Biochemist: The target is a bacterial response regulatory domain-containing protein: MVIMPQKKILVIDDEVIWHRLLEKLLCPLGYLVYAAASCADGIRLAGEVHPDCIVLDFHLQDGDAVSVCTAIRGNRAIGRTPILIFSSDLAAEIEAYSSCRANGFLHKGAGVMAGVCVAIKDILASTVSEPRES

The starting minibinder is: MVRLLRRLLRRAKRQIKRMKAQSNPEDAHLIEILEFLAEQAQEQLDEYERHGVPLSSLTVTLIAIIYVLIDEFKRRNQ

Computed backbone of the complex, before any changes:
Amino acid sequence: MVIMPQKKILVIDDEVIWHRLLEKLLCPLGYLVYAAASCADGIRLAGEVHPDCIVLDFHLQDGDAVSVCTAIRGNRAIGRTPILIFSSDLAAEIEAYSSCRANGFLHKGAGVMAGVCVAIKDILASTVSEPRES
Amino acid sequence: MVRLLRRLLRRAKRQIKRMKAQSNPEDAHLIEILEFLAEQAQEQLDEYERHGVPLSSLTVTLIAIIYVLIDEFKRRNQ
């Protein structure tokens, strides 16, 4: 029996509200959602879970997205993991691509509900091969 | 500012209630998300008022998301 692997999404955000919202949006779509509330916990959990995509807040209590991305990119096991920066700070978009080597940026604004599910799906389709037969 | 946000949230809750009363099973998940967001926004307003903290961007963001989702729901059910 062949079981399609569920994609794992790691959410790193110091506000629990975003963890719960993203769980409600993504779990019904078949994703396994893991959550961390700090840079340190996020980096540790990424190494343990090997997520297929990381949704990362730019500003965290114990650091910022640059420090998390540096740690992820430096870990050979998970260094190529797609990262979507998810931030209320519109000014962070340039730094997300330049310093974090993020695969996408999404603003925590009015369009988040429509955008986050699409952005994750697009990132997974472009950076992680899916087991599909034509 | 807080009074305006409370008024906007109260209006949103009334719209969510109407949507819930008239929704079909396909809308149940969206209604659950809207109710969750409204509860979180209310809790933020209560904490903000209690502590006298300056304007919370999270609260404004949550209410904005609620209104966009209500509008999208109404558009799709037209």

Structural biologist: All structures and binding effects here are computed, not measured.

Biochemist: Tell me plainly whether the first trial, Glu35Asp with Leu69Ile in the binder, helps or harms binding.

Structural biologist: It is predicted to help greatly. The starting binder has no reliable placement on the target. Now its Ile69, in helix 3, rests against target Met113, while Asp35, in helix 2, makes no lasting contact. Branched isoleucine may suit that methionine, but neither change is tested alone. Both enter the working design.

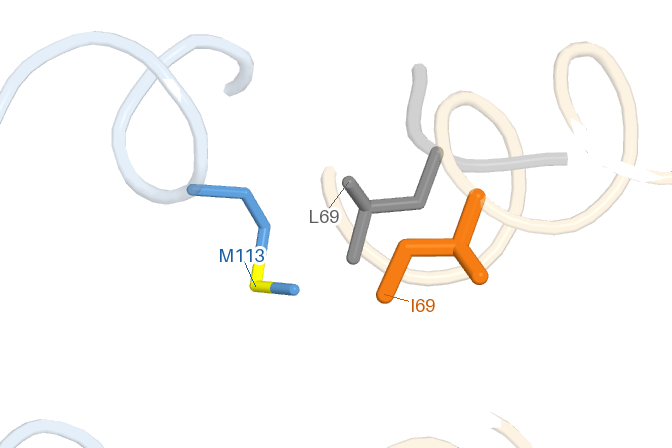
Leu69Ile beside target Met113, with the old side chain gray, the new one orange and the target residue blue. The close-ups each come from a single predicted structure, whose polar contacts are dashed; only those that persist from model to model count as bonds in the text.

Biochemist: Does Leu58Arg with Thr61Met do anything to binding?

Structural biologist: Yes, it sharply weakens predicted binding. In helix 3, binder Leu58 lies against target Ile17 and Trp18, and binder Thr61 against target Trp18 and Gly109. The variant cannot be placed reliably. A charge beside hydrophobic residues or the longer methionine could be responsible.

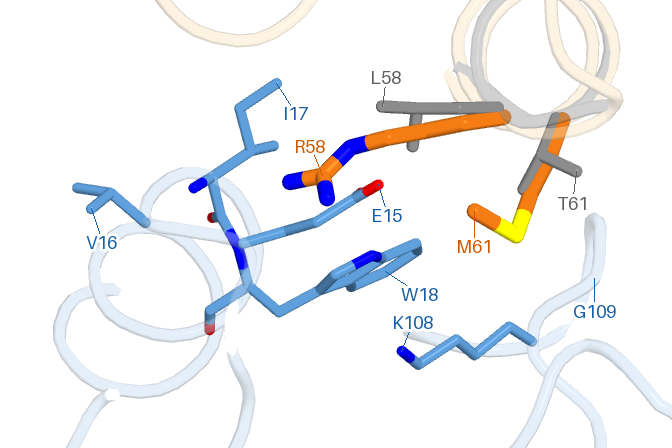
Leu58Arg and Thr61Met overlaid on the earlier pose, near target Ile17, Trp18 and Gly109.

Biochemist: Is His29Asn likely to hurt the interaction?

Structural biologist: Yes, badly, the prediction says. Binder His29, in helix 2, hydrogen-bonds to the backbone of target Lys24 and leans on that residue and Pro28. With asparagine, the pose becomes uncertain. The shorter amide may lack the ring's reach and packing surface.

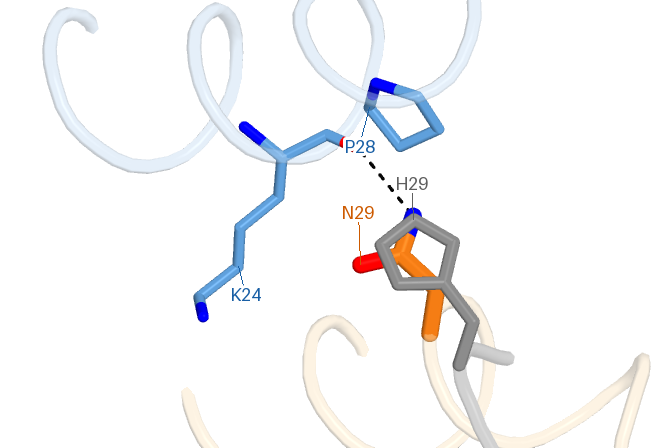
His29Asn beside target Lys24 and Pro28.

Biochemist: What does Phe36His do to affinity?

Structural biologist: It greatly reduces predicted affinity. Binder Phe36, in helix 2, nestles among target Ile17, Arg20, Leu21 and Lys24, whereas histidine gives no convincing complex. A smaller, polar ring probably suits those hydrophobic side chains and the carbon stems of arginine and lysine less well.

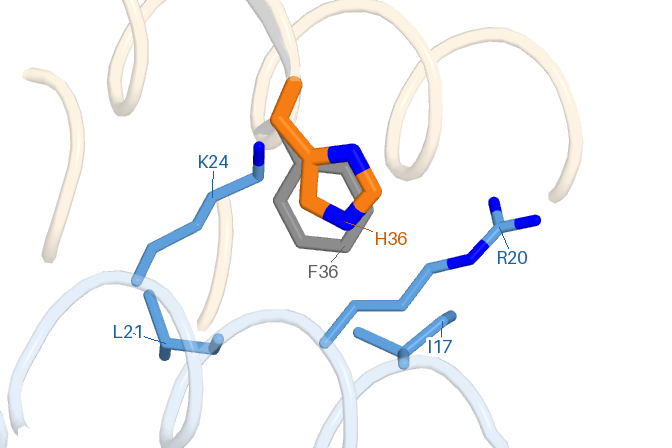
Phe36His overlaid on the earlier pose, with target Ile17, Arg20, Leu21 and Lys24.

Biochemist: In what direction, if any, would Thr61Val move binding?

Structural biologist: Steeply downward, as modelled. Threonine touches target Trp18 and Gly109, but valine leaves the binder without a clear position. The two are similar in size, so the hydroxyl may matter, although no hydrogen bond to the target is evident.

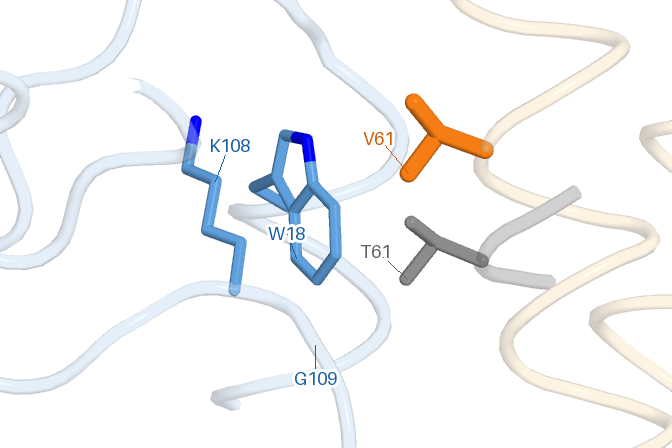
Thr61Val near target Trp18, Lys108 and Gly109.

Biochemist: Would the Glu32Arg variant bind more weakly than the working design, or more strongly?

Structural biologist: Far more weakly, by prediction. Binder Glu32, in helix 2, forms a salt bridge with target Lys24. Arginine would put two positive charges together, which plausibly explains why no dependable pose remains.

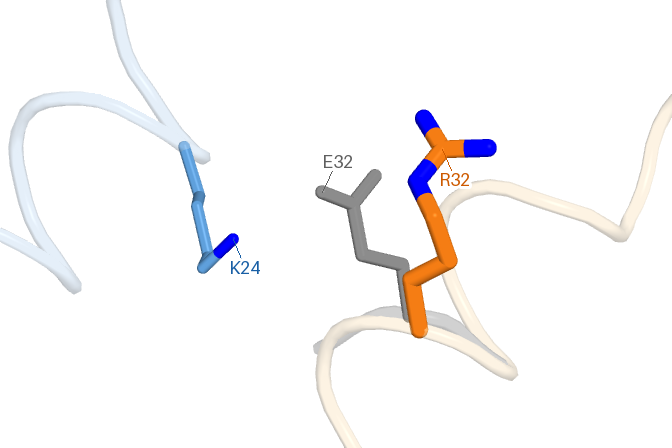
Glu32Arg overlaid on the earlier pose, beside target Lys24.

Biochemist: Does Leu62Met help or harm binding?

Structural biologist: It harms predicted binding severely. Binder Leu62, in helix 3, only grazes target Ile17, yet methionine leaves the docking uncertain. That slight contact doesn't explain so large a loss.

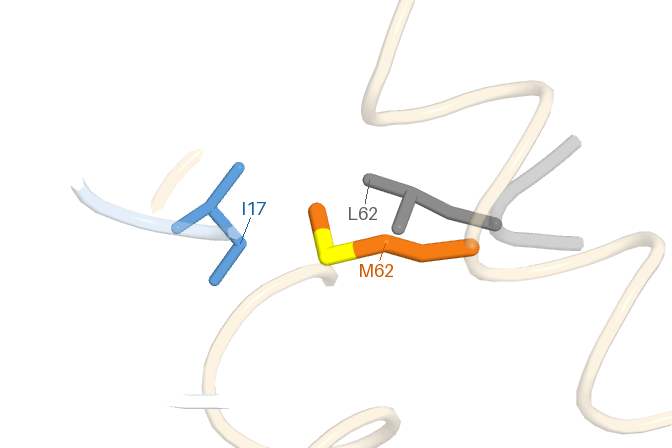
Leu62Met beside target Ile17.

Biochemist: Does Ala64Gln affect binding at all?

Structural biologist: Yes, it strengthens computed binding. Binder Ala64, in helix 3, sits against target Ala110, while glutamine only brushes it, so the contacts don't account for the gain. Gln64 joins the working design.

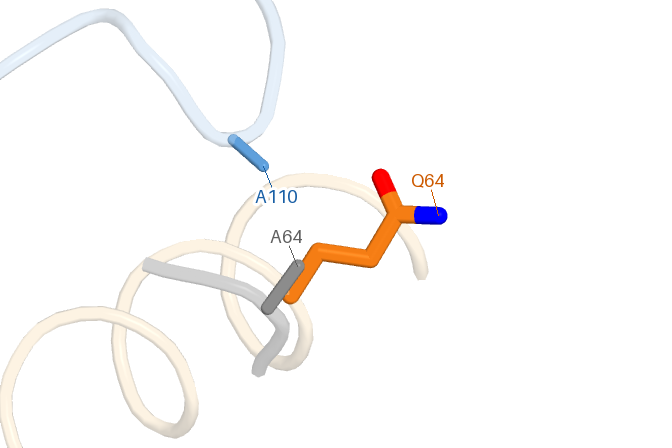
Ala64Gln beside target Ala110.

Biochemist: Is Phe36Tyr likely to hurt the interaction?

Structural biologist: Yes, a large loss is expected. Phenylalanine's fit among target Ile17, Arg20, Leu21 and Lys24 gives way to an unreliable pose. Tyrosine adds only a hydroxyl, which may crowd the site or be costly to bury. Together with the histidine result, this suggests a preference for a nonpolar ring.

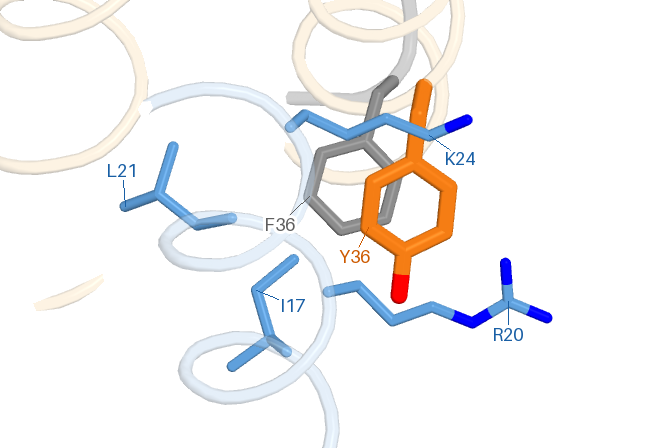
Phe36Tyr among target Ile17, Arg20, Leu21 and Lys24.

Biochemist: What does Val68Ala do to affinity?

Structural biologist: It raises predicted affinity. Either side chain at this helix 3 position touches target Ala110. Nearby, binder Ile65 gains contact with target Gly109 and loses target Met113, while binder Thr61 leaves Gly109. The smaller alanine may let the helix settle differently against the target's loop. The working design takes Ala68.

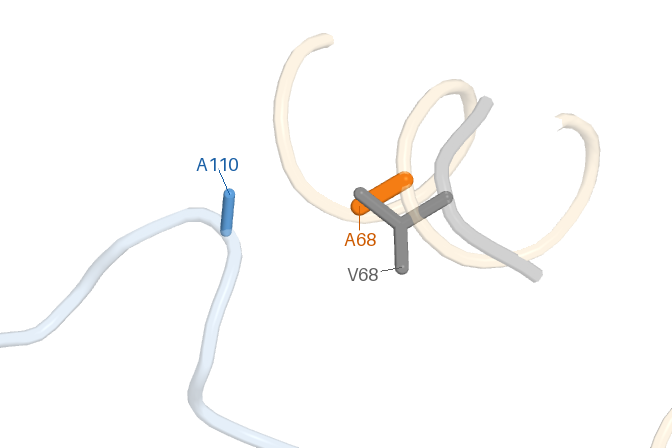
Val68Ala beside target Ala110.

Biochemist: In what direction would His29Asn move binding in this updated design?

Structural biologist: Downward, according to the prediction. Histidine packs against target Lys24 and hydrogen-bonds to its backbone, whereas asparagine merely skims target Lys24 and Pro28. The pose survives this time, but the missing bond probably contributes to the loss.

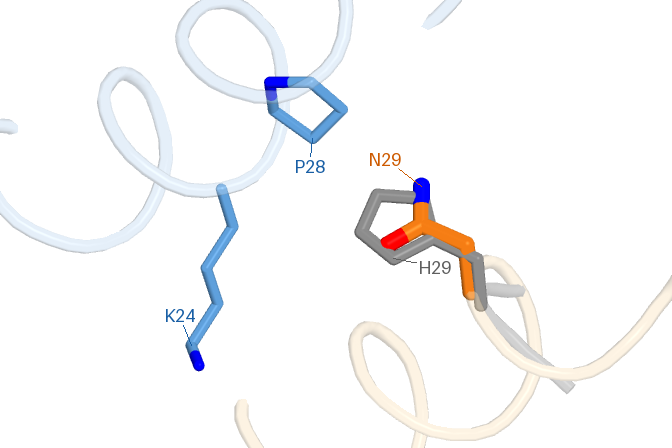
His29Asn near target Lys24 and Pro28.

Biochemist: Would Lys74Asn make binding weaker or stronger?

Structural biologist: Probably neither; the predictions are roughly equal. Neither residue at this helix 3 position keeps in contact with the target, so there is presumably little to gain or lose. The binder retains Lys74.

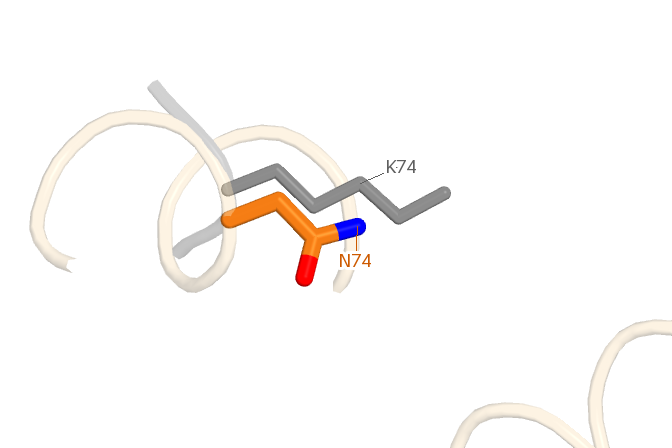
Lys74Asn, with no target residue close enough to draw.

Biochemist: Tell me whether Arg75Lys helps or harms binding.

Structural biologist: Neither, really, as computed. The change preserves a positive charge in helix 3, and neither side chain engages the target consistently. The working design keeps Arg75.

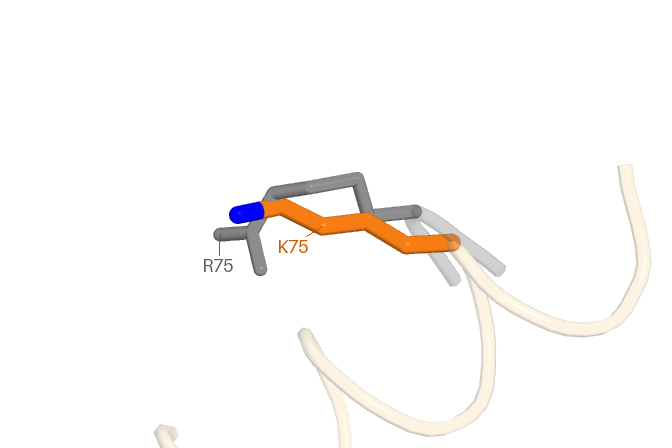
Arg75Lys, with no target residue near enough to show.

Biochemist: Does Ile33Phe with Leu58Phe do anything to binding?

Structural biologist: Yes, it greatly weakens modelled binding. Binder Ile33, in helix 2, contacts target Lys24 and Met113, and binder Leu58 meets target Ile17 and Trp18. With both replaced, no trustworthy pose emerges. The rings may be too bulky, but I can't assign the loss to either one.

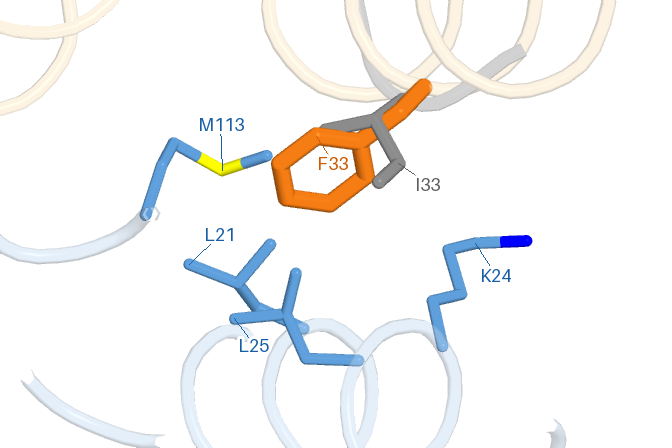
Ile33Phe overlaid on the earlier pose, with target Leu21, Lys24, Leu25 and Met113.

Biochemist: Is Glu32Arg likely to hurt the interaction in the current working design?

Structural biologist: Yes, the predicted loss is again large. Glutamate still pairs with target Lys24, and arginine again leaves the placement in doubt. Seeing this in two backgrounds supports a preference for negative charge here.

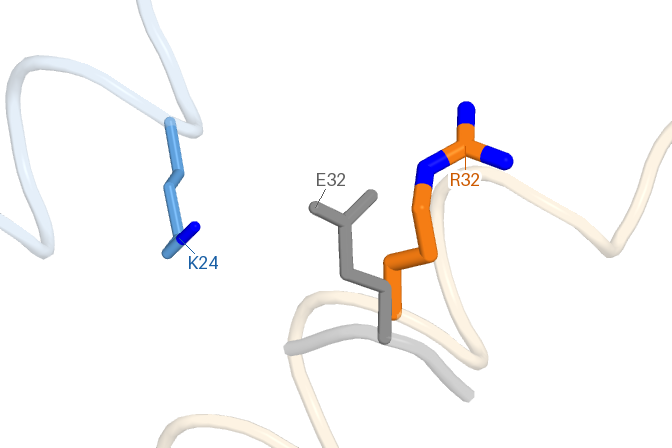
Glu32Arg beside target Lys24.

Biochemist: What does Ile65Leu do to affinity?

Structural biologist: It reduces predicted affinity sharply. In helix 3, both side chains contact target Trp18, Gly109 and Val112, and binder Ile33 even gains a contact with target Leu21. The contacts don't explain the drop, though isoleucine's branching near the backbone may give a better fit.

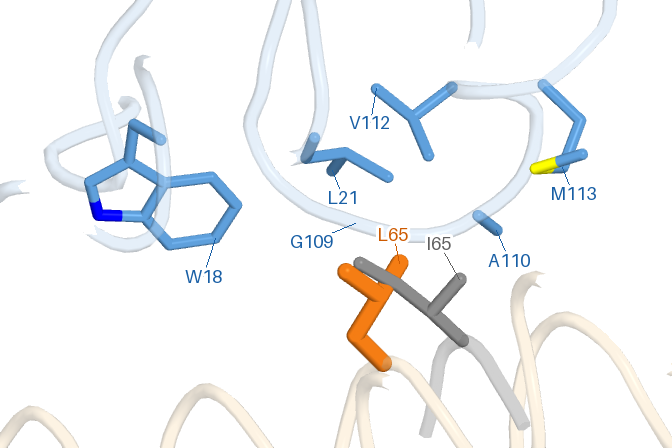
Ile65Leu near target Trp18, Gly109 and Val112.

Biochemist: Which design comes out best overall?

Structural biologist: The one carrying Glu35Asp, Ala64Gln, Val68Ala and Leu69Ile. It has a confidently modelled interface and is predicted to bind far better than the start.

Its sequence is: MVRLLRRLLRRAKRQIKRMKAQSNPEDAHLIEILDFLAEQAQEQLDEYERHGVPLSSLTVTLIQIIYAIIDEFKRRNQ

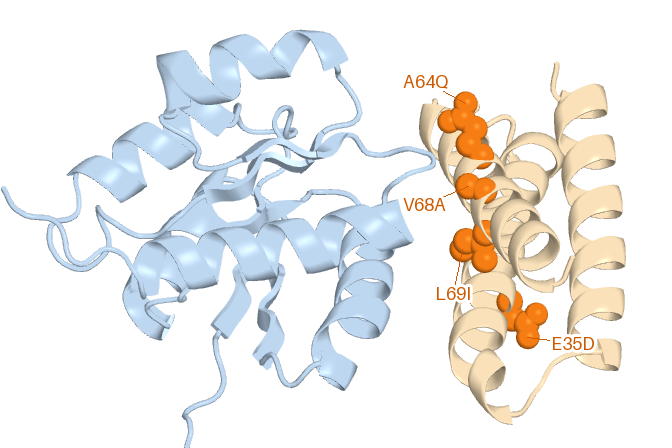
The final complex, with the target pale blue, the binder pale orange and side chains that differ from the start as orange spheres.

Biochemist: So what does this target want from a binder?

Structural biologist: The predictions favor a largely hydrophobic face built from helices 2 and 3, with polar partners for target Lys24. On binder helix 2, that means histidine at 29 for the lysine's backbone, glutamate at 32 for its charge, and phenylalanine at 36 among target Ile17, Arg20, Leu21 and Lys24. Binder Ile33, Leu37 and Gln40 add packing, though none is varied alone.

On binder helix 3, they favor leucines at 58 and 62 against target Ile17, threonine at 61 and isoleucine at 65 against target Trp18, a small alanine at 68 against target Ala110, and isoleucine at 69 against target Met113. The evidence for 58 and 69 comes from paired changes. Glutamine is preferred to alanine at 64, for unclear reasons.

They disfavor reversing the binder's charge at 32, asparagine at 29, a more polar ring at 36, and the bulkier pairs tried at 33 and 58 or 58 and 61. Even the conservative Thr61Val, Leu62Met and Ile65Leu fare much worse, suggesting that this surface needs particular side chains and that hydrophobicity alone is not enough.